Tuning a minibinder against a Myxococcales J domain-containing protein

The binder covered a mostly helical surface of a J domain-containing protein from a Myxococcales bacterium, where a strip of nonpolar side chains lay between charged residues.

Target sequence: MSADWRTAVLRVAQRLDQLNYFQLLNLKQDASGTEIRGGFRRLAQHYHPDRLGGMDDPELHQAVSAIYRRITEAYSTLRNPITKAAYIEGLEGGELRLDTGKVRSRSLARKKAEEPGKTEAGKRHYQAALAALEKGDLRAAKSEIRSALLFERDEPGFQALLKRIESG

Starting binder, 78 residues: MRKVKYKGMTLAEFLRKESEYQGIPLDDDFYESIDKLSPKFKKRIKEEVEEYAAEEGYSEEEFKEMVESLKEYLKSKQ

Binder helices 3 and 4 rested on the strip, formed by target P81, I82, A85, A86 and I88. Around it, target R37, R79, K84, E89 and E92 made salt bridges with the binder. Nothing was measured in a lab: the structures were predicted, and each effect was judged by computation. Every change below was made to the binder's parent sequence, meaning the best design up to that point.

Trial 1. L70K+Y73H altered two helix 4 residues: L70 lay against target I82, while Y73 touched target A86 and hydrogen-bonded to E89. Predicted affinity fell, and the variant could not be placed reliably. A charge beside nonpolar I82 may have been costly, though the histidine could also have contributed.

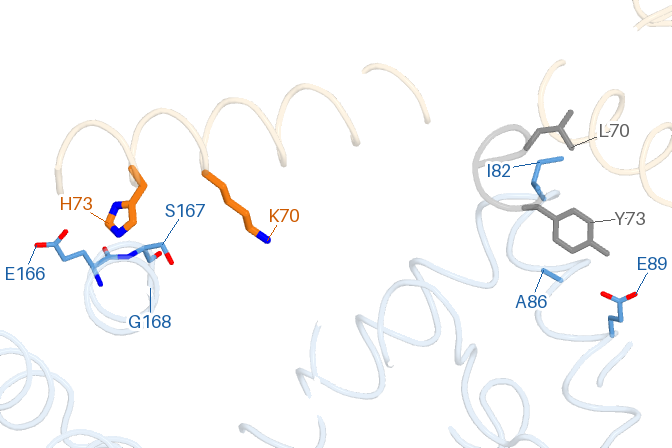
L70K+Y73H overlaid on the earlier pose near target I82, A86 and E89, with old side chains gray, new ones orange and target residues blue. Throughout, dashed lines are the polar contacts of just the one model drawn; some don't hold up in repeat predictions, and the text doesn't count them.

Trial 2. K77Y replaced a helix 4 lysine that formed a salt bridge with target E89. The ranking hardly moved, so the parent sequence stayed. The tyrosine found no lasting partner, suggesting that this bridge was dispensable.

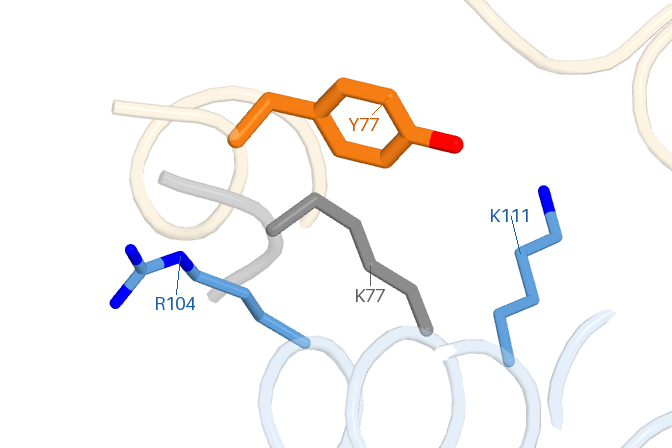
K77Y near target R104 and K111, with the old binder overlaid on the new pose.

Trial 3. Y58F removed the hydroxyl from a loop residue that only grazed target P81. The modelled interaction got stronger, and the change was kept. F58 settled against P81, as did binder M66, probably because a fully nonpolar ring suited the proline. Binder F41 and E55 gained contacts with target E89 and G33, respectively, while binder K77 lost its bridge.

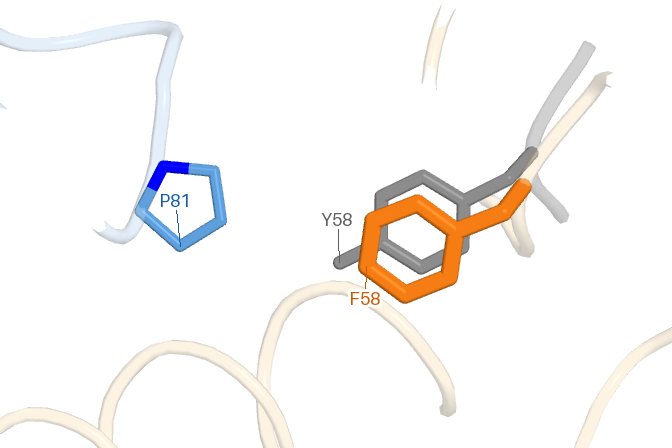
Y58F beside target P81.

Trial 4. E65D shortened a helix 4 side chain that paired with target R79. Predicted affinity was essentially unchanged, and the change was dropped. A backbone hydrogen bond with target N80 replaced the salt bridge, perhaps an even trade.

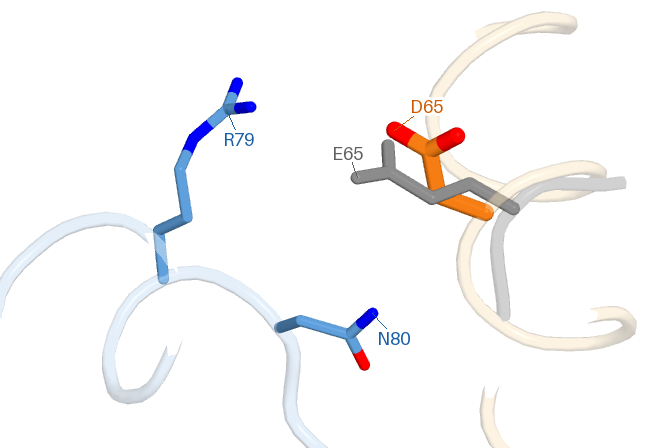
E65D with target R79 and N80.

Trial 5. I45V+F58I trimmed a helix 3 residue that brushed target I82 and A85, and removed the loop ring from target P81. The pair ranked better and became the parent sequence. V45 still made only light contact, and I58 had no stable partner. Around target E89, binder Y73 gained packing and K77 regained its bridge, while the recent gains at binder F41 and E55 disappeared. These contacts did not clearly explain the improvement.

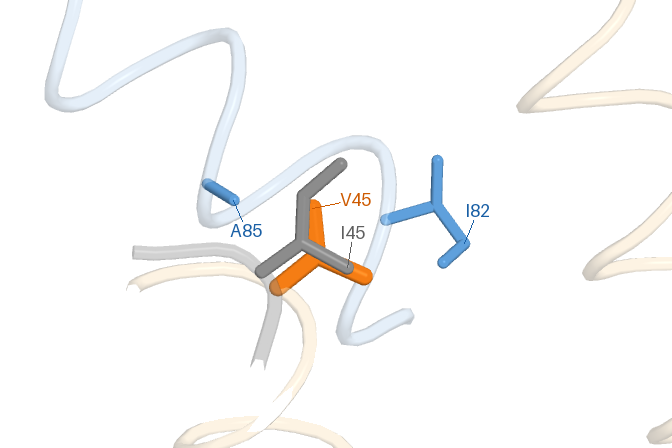
I45V next to target I82 and A85.

Trial 6. V45R put a long, charged side chain where valine lightly touched target I82 and A85. Predicted affinity fell sharply, with no dependable pose. The space beside these nonpolar residues probably could not accommodate arginine's bulk or charge.

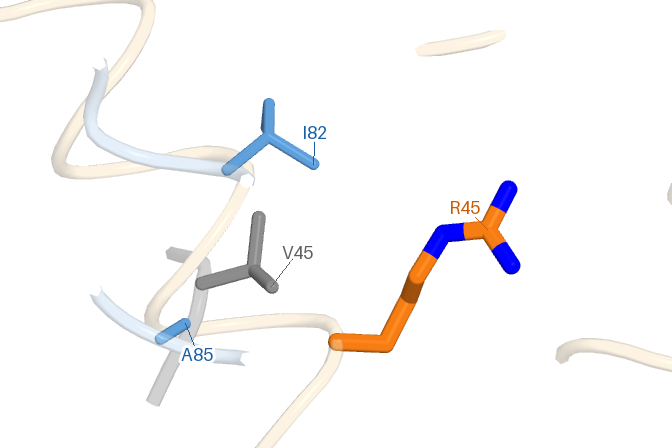
V45R superimposed on the earlier pose, by target I82 and A85.

Trial 7. E48F+E65Y exchanged two glutamates for aromatic residues. On helix 3, E48 had touched target P81 and formed a salt bridge with K84; on helix 4, E65 had paired with target R79. Predicted affinity rose, and both changes were carried forward. F48 spread across target P81, K84, A85 and I88, and Y65 leaned on target N80. Binder V45 closed onto target I82, and binder Y52 reached target G33 and L78. Broader packing apparently outweighed two lost bridges, though neither change was tested alone.

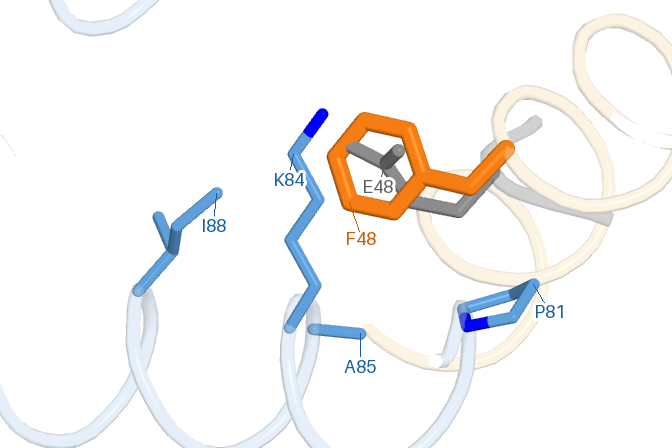
E48F among target P81, K84, A85 and I88.

Trial 8. E55N+M66E changed a helix 3 glutamate that skimmed target G33 and T34, and a helix 4 methionine resting on target I82. This variant ranked far worse and had no reliable placement. Burying a carboxylate against isoleucine was a plausible cause, but E55N could not be cleared.

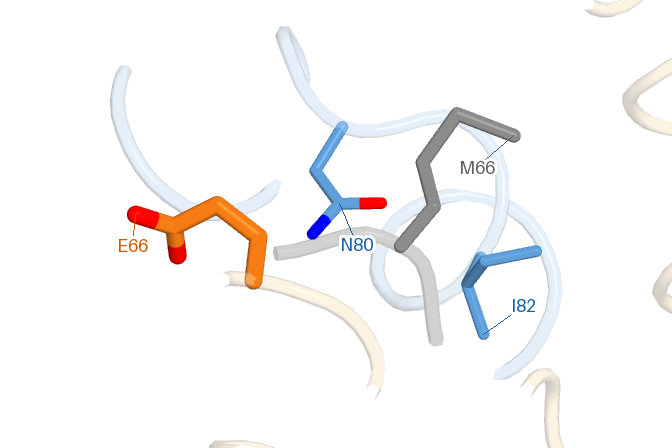
M66E overlaid on the earlier pose, near target N80 and I82.

Trial 9. R44M+F48V altered two helix 3 residues. R44 lay along target A85 and I88 and bridged to E92, while F48 covered target P81, K84, A85 and I88. The modelled interaction got much weaker. M44 kept the packing but lost the bridge, and V48 no longer reached A85 or I88. Either loss could have mattered, and a new hydrogen bond from binder E55 to target T34 did not compensate.

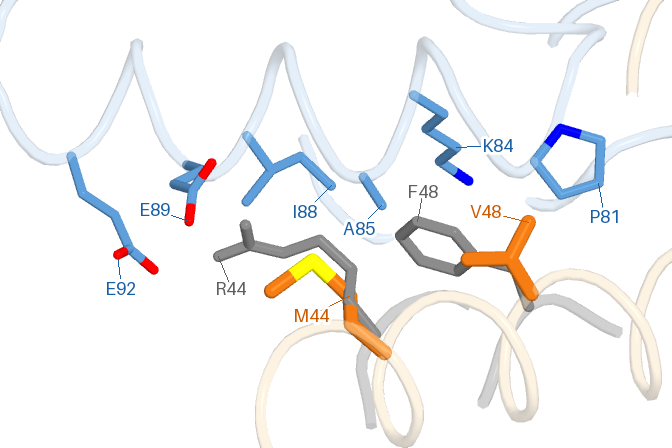
R44M+F48V with target P81, K84, A85, I88 and E92.

Trial 10. S19A removed a hydroxyl on helix 1, at a position with no persistent target contact. Predicted affinity decreased steeply, and the pose became uncertain. Interface contacts offered no explanation; the serine may have supported the binder's own fold.

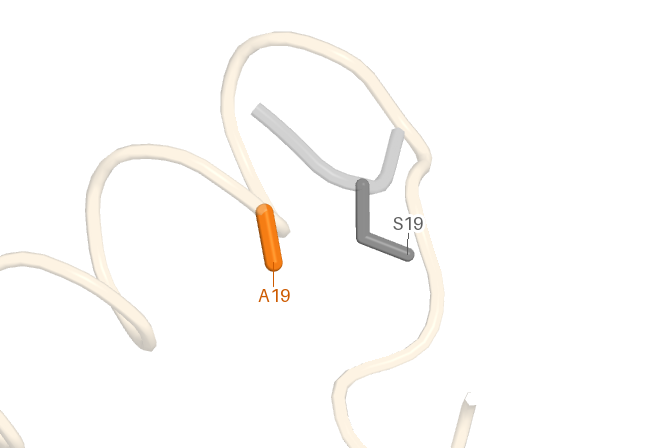
S19A overlaid on the earlier pose, with no target residue close enough to draw.

Trial 11. R44A+Y65N shrank the arginine spanning target A85, I88 and E92, and the tyrosine lying on target N80. The result ranked worse than the parent sequence. A44 only grazed A85 and N65 scarcely reached N80, although binder E55 gained a hydrogen bond to target T34. The smaller side chains probably gave up too much contact between them.

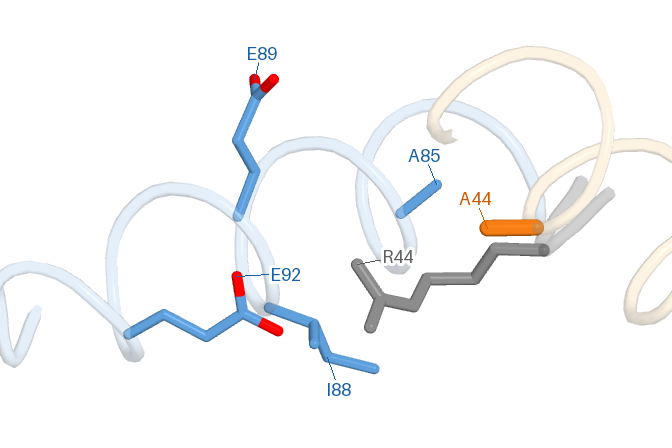
R44A facing target A85, I88, E89 and E92.

Trial 12. F41Y+Y73K changed a helix 3 ring seated on target A85 and A86, and the helix 4 ring touching target A86 and E89. Predicted affinity held about level, and neither change was kept. Y41 preserved the packing and hydrogen-bonded to the backbone of target I82. K73 formed a salt bridge with E89 as binder K77 lost its own, so gains and losses may have cancelled.

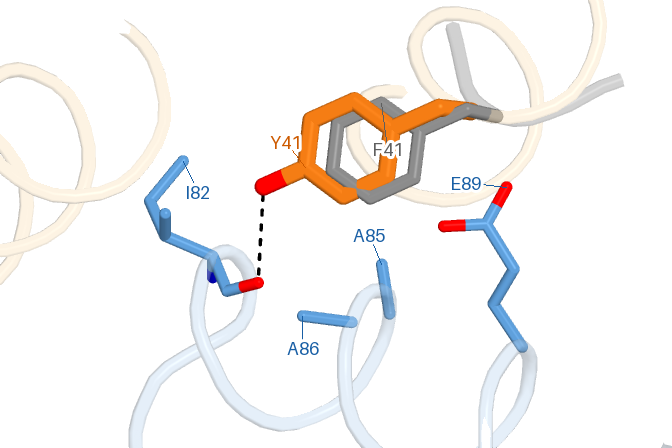
F41Y with target I82, A85, A86 and E89.

Trial 13. V49Q introduced a longer, polar side chain where a helix 3 valine met target P81. A large fall in predicted affinity followed, and no trustworthy pose emerged. Glutamine probably crowded this spot or buried its amide without a partner.

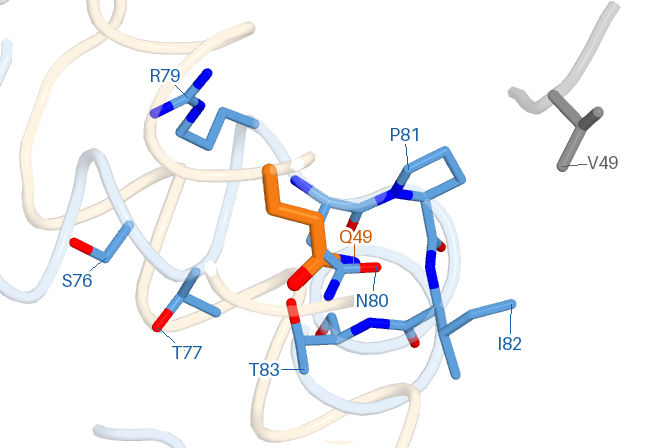
V49Q superimposed on the earlier pose, near target N80, P81 and I82.

Trial 14. K40H+R44S replaced both helix 3 residues that bridged to target E92, with R44 also covering target A85 and I88. The design ranked far worse and could not be positioned with confidence. Losing both positive partners of E92 was a likely reason. All three variants lacking R44 had fared worse, although each carried a second change.

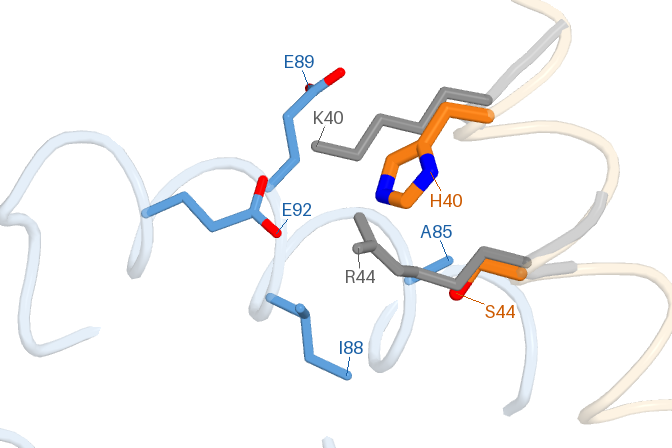
K40H+R44S overlaid on the earlier pose, by target A85, I88, E89 and E92.

Trial 15. F41I swapped the ring on target A85 and A86 for a branched side chain. The modelled interaction became far weaker, leaving no reliable pose. Since tyrosine had been tolerated in trial 12, these small alanines seemed to call for a flat ring, beyond nonpolar character alone.

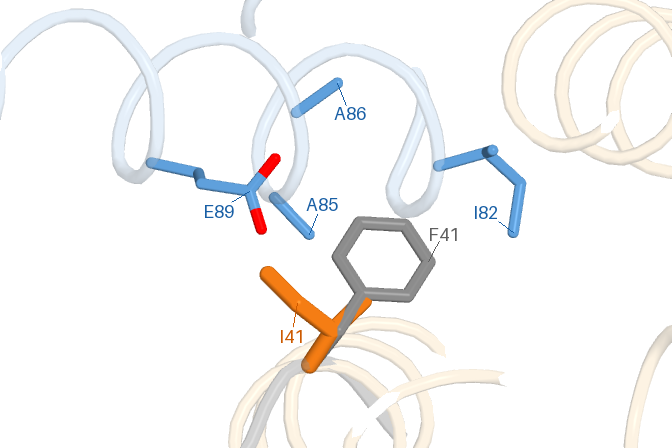
F41I superimposed on the earlier pose, near target I82, A85, A86 and E89.

Trial 16. I58F returned phenylalanine to the loop, where isoleucine had no consistent target contact. Predicted affinity increased, and the change was kept. F58 again rested on target P81, and binder Y65 gained a hydrogen bond to target S76. The ring likely supplied reach that isoleucine lacked. This hinted that I45V had driven the gain in trial 5, although the surrounding sequence had since changed.

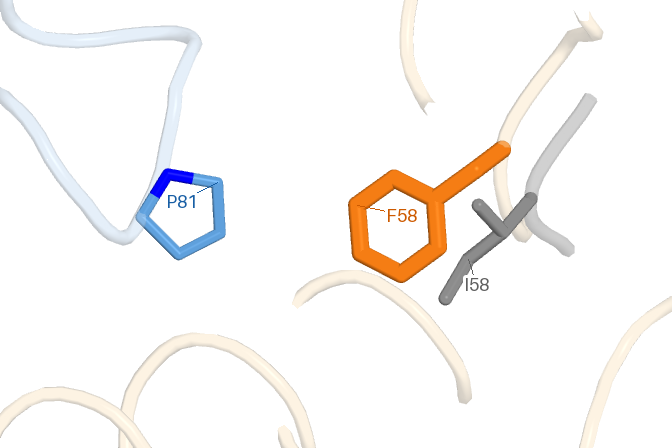
I58F beside target P81.

The best design carried I45V+E48F+Y58F+E65Y. It ranked far better than the start, and its interface was predicted with confidence.

Final sequence: MRKVKYKGMTLAEFLRKESEYQGIPLDDDFYESIDKLSPKFKKRVKEFVEEYAAEEGFSEEEFKYMVESLKEYLKSKQ

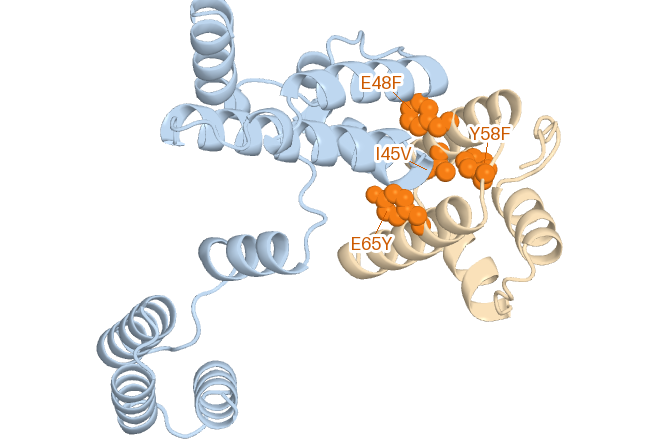
The final complex, with the target pale blue, the binder pale orange and side chains that differ from the start as orange spheres.

The predictions favored close, nonpolar coverage of the target's central strip. That meant an aromatic ring at binder position 41 over target A85 and A86, phenylalanines at 48 and 58 around target P81, and compact valines at 45 and 49. Binder M66 and L70 covered target I82. At the edges, the favored design kept binder K40 and R44 paired with target E92, and set binder Y65 against target S76, R79 and N80. Support for positions 40, 44, 48, 66 and 70, and for V45 and Y65 over the starting residues, came from paired changes.

Charged or polar replacements at binder positions 45, 49, 66 and 70 are expected to hurt, as is removing the ring at 41 or replacing S19 with alanine away from the interface. The salt bridges from binder positions 48, 65 and 77 appeared replaceable, whereas the predictions favored preserving those to target E92.